The target is a bacterial SnoaL-like polyketide cyclase.

Target sequence: MTNKELIKSFFYEGYGNKNYNFVLEHVAKDYVDHSPAGARSNEDAVGILKCVSNMFEGMNVEIMDIFEENGMVATRVKYDAIHAGECMGIQATGRHITFEALENFKIENGKIVESWGYWPNKEIEQLLQL

Starting antibody Fv, with its heavy chain (HC) and light chain (LC) each numbered sequentially: VH: QVQLQESGPGLVKPSETLSLTCTVSGFSPGFLFYHWVRQAPGKGLEWLGVIFQDGDPIYNTPFTSRLTISVDTSKNQFSLKLSSVTAADTAVYYCARRAVGEELHWGQGTLVTVSS VL: EIVLTQSPDFQSVTPKEKVTITCRASQSIRKFLHWYQQKPDQSPKLLIKHATTLESGIPSRFSGSGSGTDFTLTINSLEAEDAATYYCQQQYDYPWTFGQGTKLEIK

Every structure and outcome here reflects how a prediction model sees the interface, and none comes from an experiment.

## Candidate 1: LC F32M

In the starting design, our first parent, LC F32 of CDR-L1 rests against target K29 and D30. With methionine in its place, predicted binding is much stronger, and the candidate becomes the parent.

LC M32 touches the same loop residues, while HC V100 gains a contact with target G47. A flexible, unbranched side chain may fit this loop better than a rigid ring.

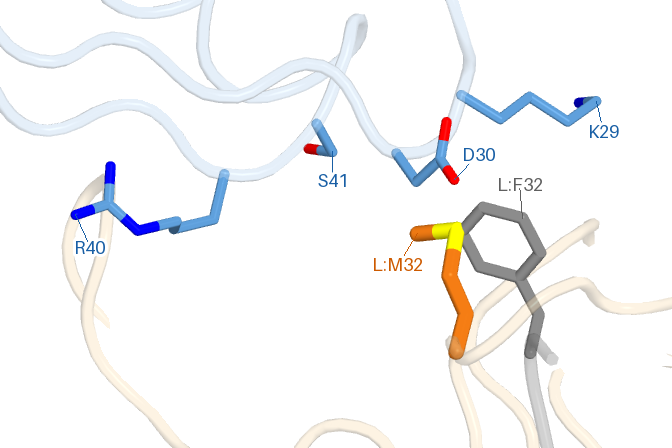
LC F32M, with the old side chain in gray, the new one in orange, and target K29, D30, R40 and S41 in blue. Dashes in these pictures mark polar contacts in a single prediction; a bond that most other predictions lack is treated as absent in the text.

## Candidate 2: LC Y94H

LC Y94 in CDR-L3 lies against target E43 and forms a hydrogen bond with it. The histidine variant is more likely to bind, by the model, and is carried forward.

LC H94 keeps the hydrogen bond without the packing, and HC F52 now reaches target K50. The smaller ring probably supplies a polar partner with less bulk beside the carboxylate.

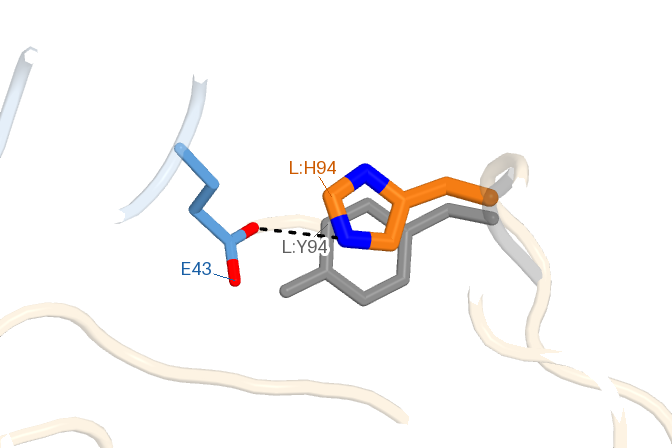
LC Y94H beside target E43.

## Candidate 3: LC D93N

This mutation removes the charge of LC D93, a CDR-L3 residue that forms a salt bridge with target K29. Predicted binding is essentially unchanged, so the parent stays.

LC N93 hydrogen bonds to the same lysine, which suggests that a neutral polar partner is enough here.

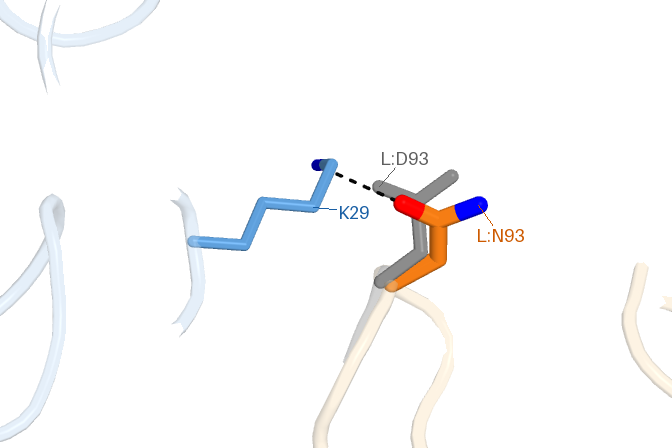
LC D93N beside target K29.

## Candidate 4: LC M32F

Phenylalanine returns in place of LC M32, which sits against target K29 and D30. The candidate is far inferior by the score and is set aside.

The ring touches both residues, but LC R30 no longer packs against target D30. Perhaps the ring disturbs its neighbor's fit. The preference for methionine holds with either tyrosine or histidine at LC 94.

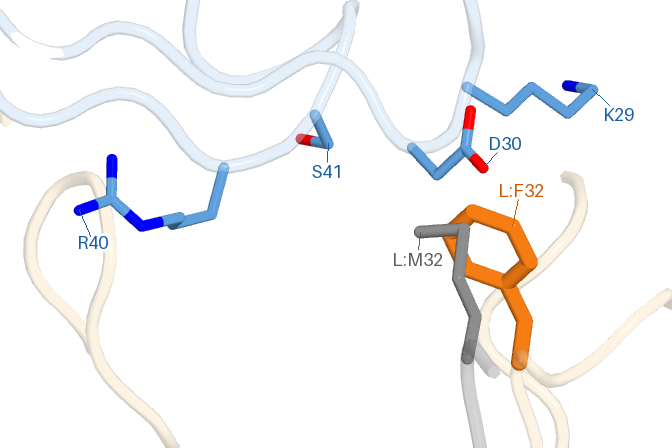
LC M32F with target K29, D30, R40 and S41.

## Candidate 5: HC G30Y

HC G30 in CDR-H1 only grazes target C51. Substituting tyrosine weakens predicted binding, and the glycine is kept.

HC Y30 lies against target A37, so a new contact need not be a net gain. Glycine allows backbone shapes that other residues resist, and the loop may need that freedom, although the contacts alone do not explain the loss.

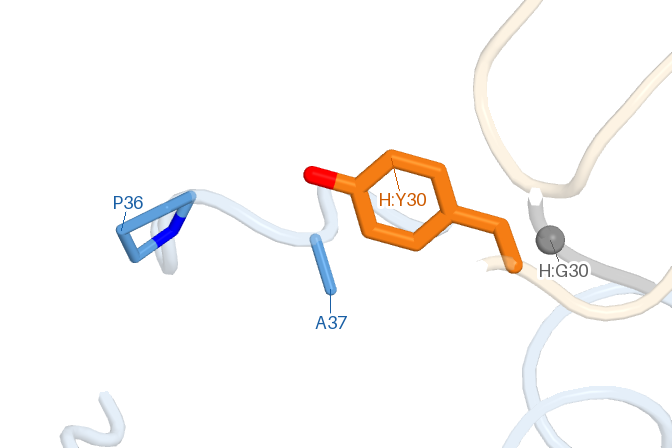
HC G30Y near target P36 and A37.

## Candidate 6: HC F33R

Arginine replaces HC F33, a CDR-H1 residue whose ring leans on target E43. By the model, this candidate is much less likely to bind, and it is dropped.

HC R33 forms a salt bridge with target D44, and LC H50 meets target R40. However, target K50 loses its packing with HC F52 and D54 and its salt bridge with HC D56. The new charge pair seems to come at the cost of shifting CDR-H2 away from that lysine.

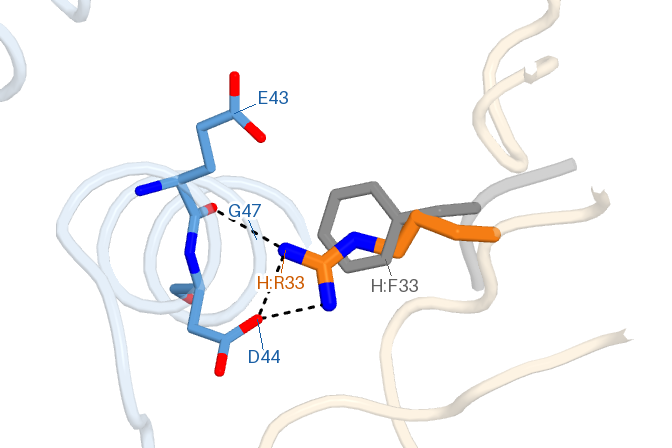
HC F33R with target E43, D44 and G47.

## Candidate 7: HC R98K

From CDR-H3, HC R98 makes salt bridges with the helical target residues E43 and D44. A lysine here leaves the candidate level by the score, and the parent is retained.

HC K98 pairs only with target D44. A positive charge near this acidic patch apparently matters more than arginine's ability to span both carboxylates.

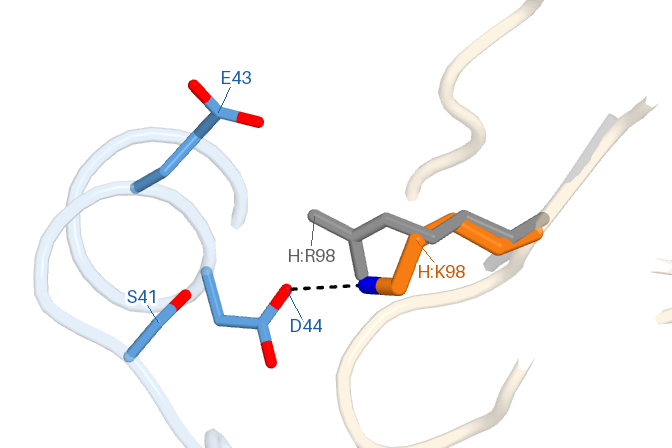
HC R98K with target S41, E43 and D44.

## Candidate 8: HC F52M

HC F52 in CDR-H2 packs against target E43 and K50. Changing it to methionine makes little difference to predicted binding, and the mutation is not adopted.

HC M52 only brushes those residues. Since the looser contact is tolerated, the ring's packing probably contributes little.

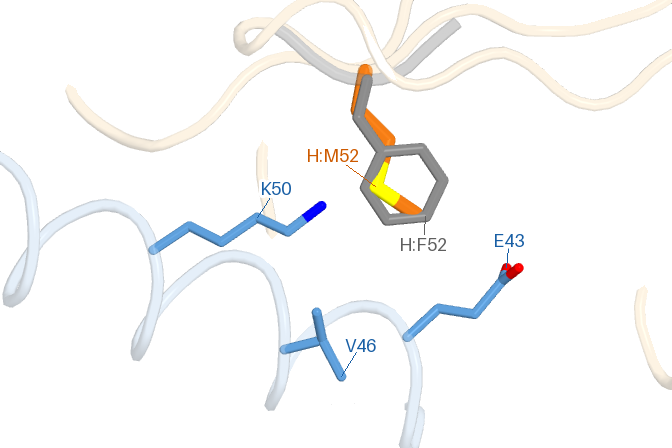
HC F52M with target E43, V46 and K50.

## Candidate 9: LC Y92Q

Glutamine takes the place of LC Y92, which lies along target K29 from CDR-L3. The result is inferior by the score, so the tyrosine stays.

LC Q92 still packs against the lysine and LC D93 joins it, but LC M32 loses its contact there. A broad aromatic face may hold the lysine's hydrocarbon stem in position better than a flexible amide does.

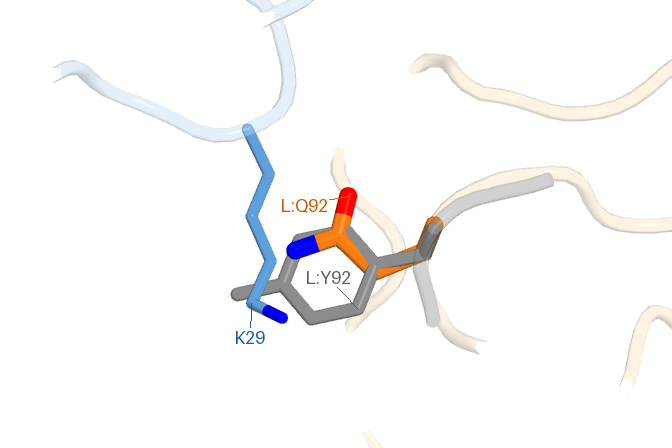
LC Y92Q beside target K29.

## Candidate 10: HC R98S

HC R98, the salt bridge partner of target E43 and D44, now becomes a small, neutral serine. Predicted binding is far weaker, and the parent stands.

The model cannot place this candidate on the target with confidence, so its contacts are unknown. Given that lysine is tolerated, the likely requirement is a long, positively charged side chain that reaches the acidic patch.

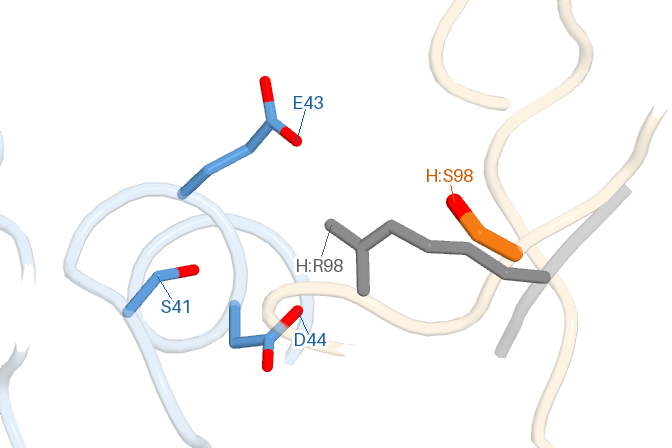
HC R98S laid onto the parent's pose, with target S41, E43 and D44.

## Candidate 11: LC Y92E

This mutation puts a negative charge where LC Y92 rests on target K29. The model rates the candidate much less likely to bind, and it goes no further.

LC E92 hardly reaches the lysine and forms no salt bridge, while LC M32 again loses its contact with that residue. Together with the glutamine variant, this suggests that the position needs packing surface. Repulsion from the adjacent LC D93 may add to the cost.

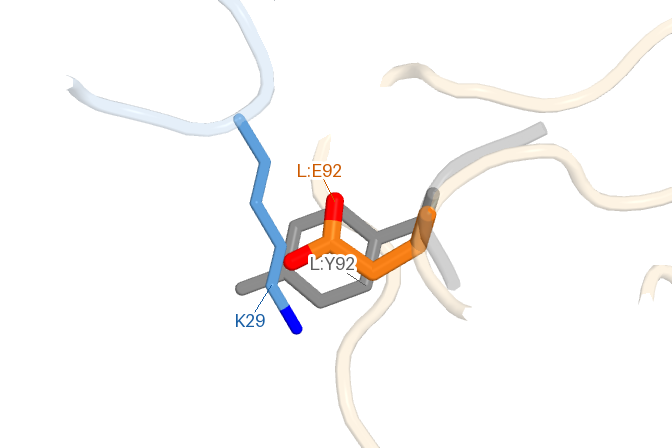
LC Y92E beside target K29.

## Candidate 12: LC R30K

LC R30 in CDR-L1 both packs against target D30 and forms a salt bridge with it. With lysine, predicted binding is about the same, and the parent keeps its arginine.

LC K30 preserves both kinds of contact, so either long, basic side chain appears to suit this aspartate.

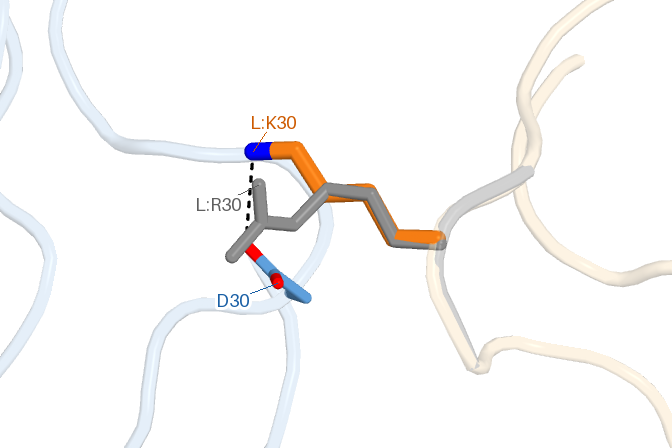
LC R30K beside target D30.

## Candidate 13: LC D93E

Glutamate lengthens the side chain at LC D93, which pairs with target K29. The candidate is comparable by the score and does not replace the parent.

LC E93 maintains the salt bridge. The flexible lysine can presumably accommodate the extra methylene group.

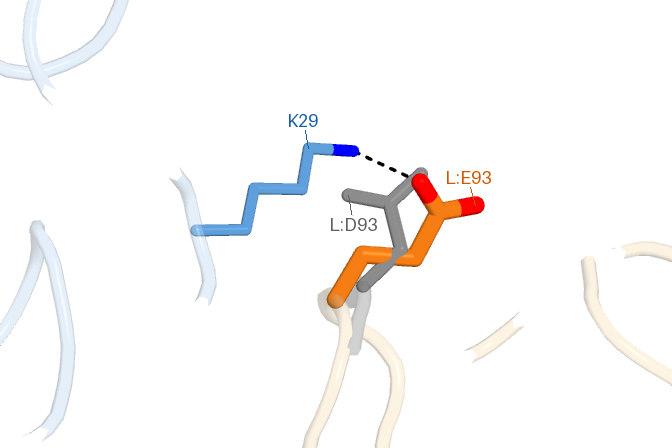
LC D93E beside target K29.

## Candidate 14: HC F52D

The ring of HC F52, in contact with target E43 and K50, gives way to a short, acidic aspartate. Predicted binding is stronger, and this candidate becomes the parent.

HC D52 forms a salt bridge with target K50. HC D54 gives up its own bridge to that lysine and gains a hydrogen bond to target N54. Because methionine at HC 52 changes little, the benefit probably comes from the charge and the rearranged polar contacts, beyond simply removing the ring.

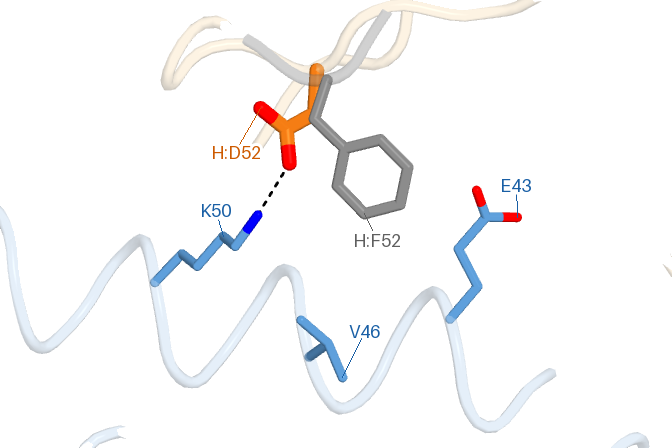
HC F52D with target E43, V46 and K50.

## Candidate 15: LC D93E

LC D93 still pairs with target K29, and glutamate is now tested in the parent carrying HC D52. By the model, the candidate is about as likely to bind, so the aspartate remains.

The salt bridge again survives. The change in CDR-H2 does not seem to make this position sensitive to side chain length.

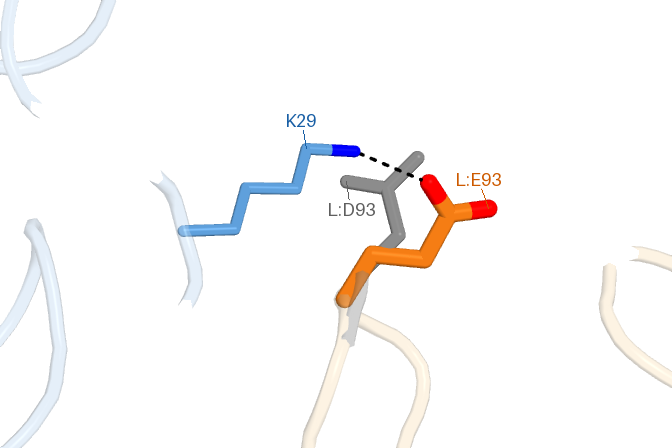
LC D93E shown with target K29.

## Candidate 16: HC F31Q

HC F31 in CDR-H1 covers target G47, K50 and C51 on the helix. Mutation to glutamine proves inferior by the score, and the parent is kept.

HC Q31 packs only against target G47, which HC V100 no longer contacts. Glycine leaves a shallow spot on a helix surface, and a flat hydrophobic ring likely covers it and the nearby cysteine better than a polar amide can.

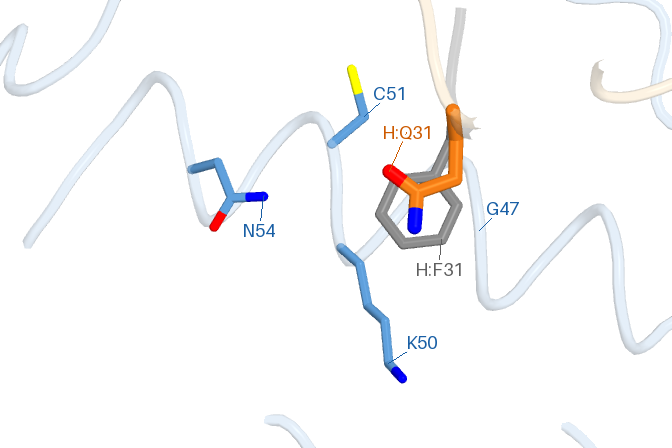
HC F31Q with target G47, K50, C51 and N54.

## The final design and what the predictions favor

The best design is candidate 14, which carries LC F32M, LC Y94H and HC F52D. Its predicted binding is much stronger than that of the starting design, and its interface is modelled with confidence.

Final sequence: VH: QVQLQESGPGLVKPSETLSLTCTVSGFSPGFLFYHWVRQAPGKGLEWLGVIDQDGDPIYNTPFTSRLTISVDTSKNQFSLKLSSVTAADTAVYYCARRAVGEELHWGQGTLVTVSS VL: EIVLTQSPDFQSVTPKEKVTITCRASQSIRKMLHWYQQKPDQSPKLLIKHATTLESGIPSRFSGSGSGTDFTLTINSLEAEDAATYYCQQQYDHPWTFGQGTKLEIK

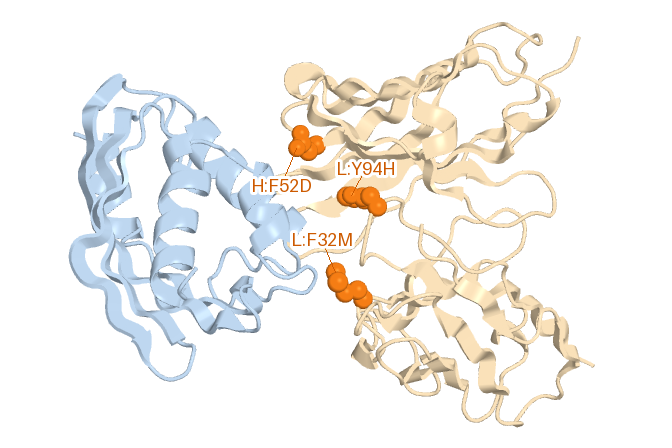
The final complex, with the target in pale blue, the binder in pale orange, and side chains that differ from the start as orange spheres.

Along the target's helix, the predictions favor complementary charges flanked by nonpolar packing. Target E43 and D44 call for arginine or lysine at HC 98, supported by phenylalanine at HC 33 and a backbone hydrogen bond from HC G101. Target K50 favors an acidic CDR-H2, where HC D52 and D56 form salt bridges while HC D54 reaches target N54. The surface around target G47 suits phenylalanine at HC 31, with HC V100 alongside.

At the loop bearing target K29 and D30, the predictions favor methionine at LC 32, tyrosine at LC 92, and arginine or lysine at LC 30. LC 93 accepts aspartate, glutamate or asparagine. Near target E43, histidine is preferred to tyrosine at LC 94, although its hydrogen bond is not among the final design's contacts.

The changes to avoid, by the model, are serine at HC 98, phenylalanine at LC 32, tyrosine at HC 30, and the polar or charged replacements tried for the rings at HC 31, HC 33 and LC 92. An opposite charge nearby on the target does not by itself justify a charged residue: the swap is favored at HC 52, where the ring seems dispensable, and disfavored where neighboring contacts are lost with little in return.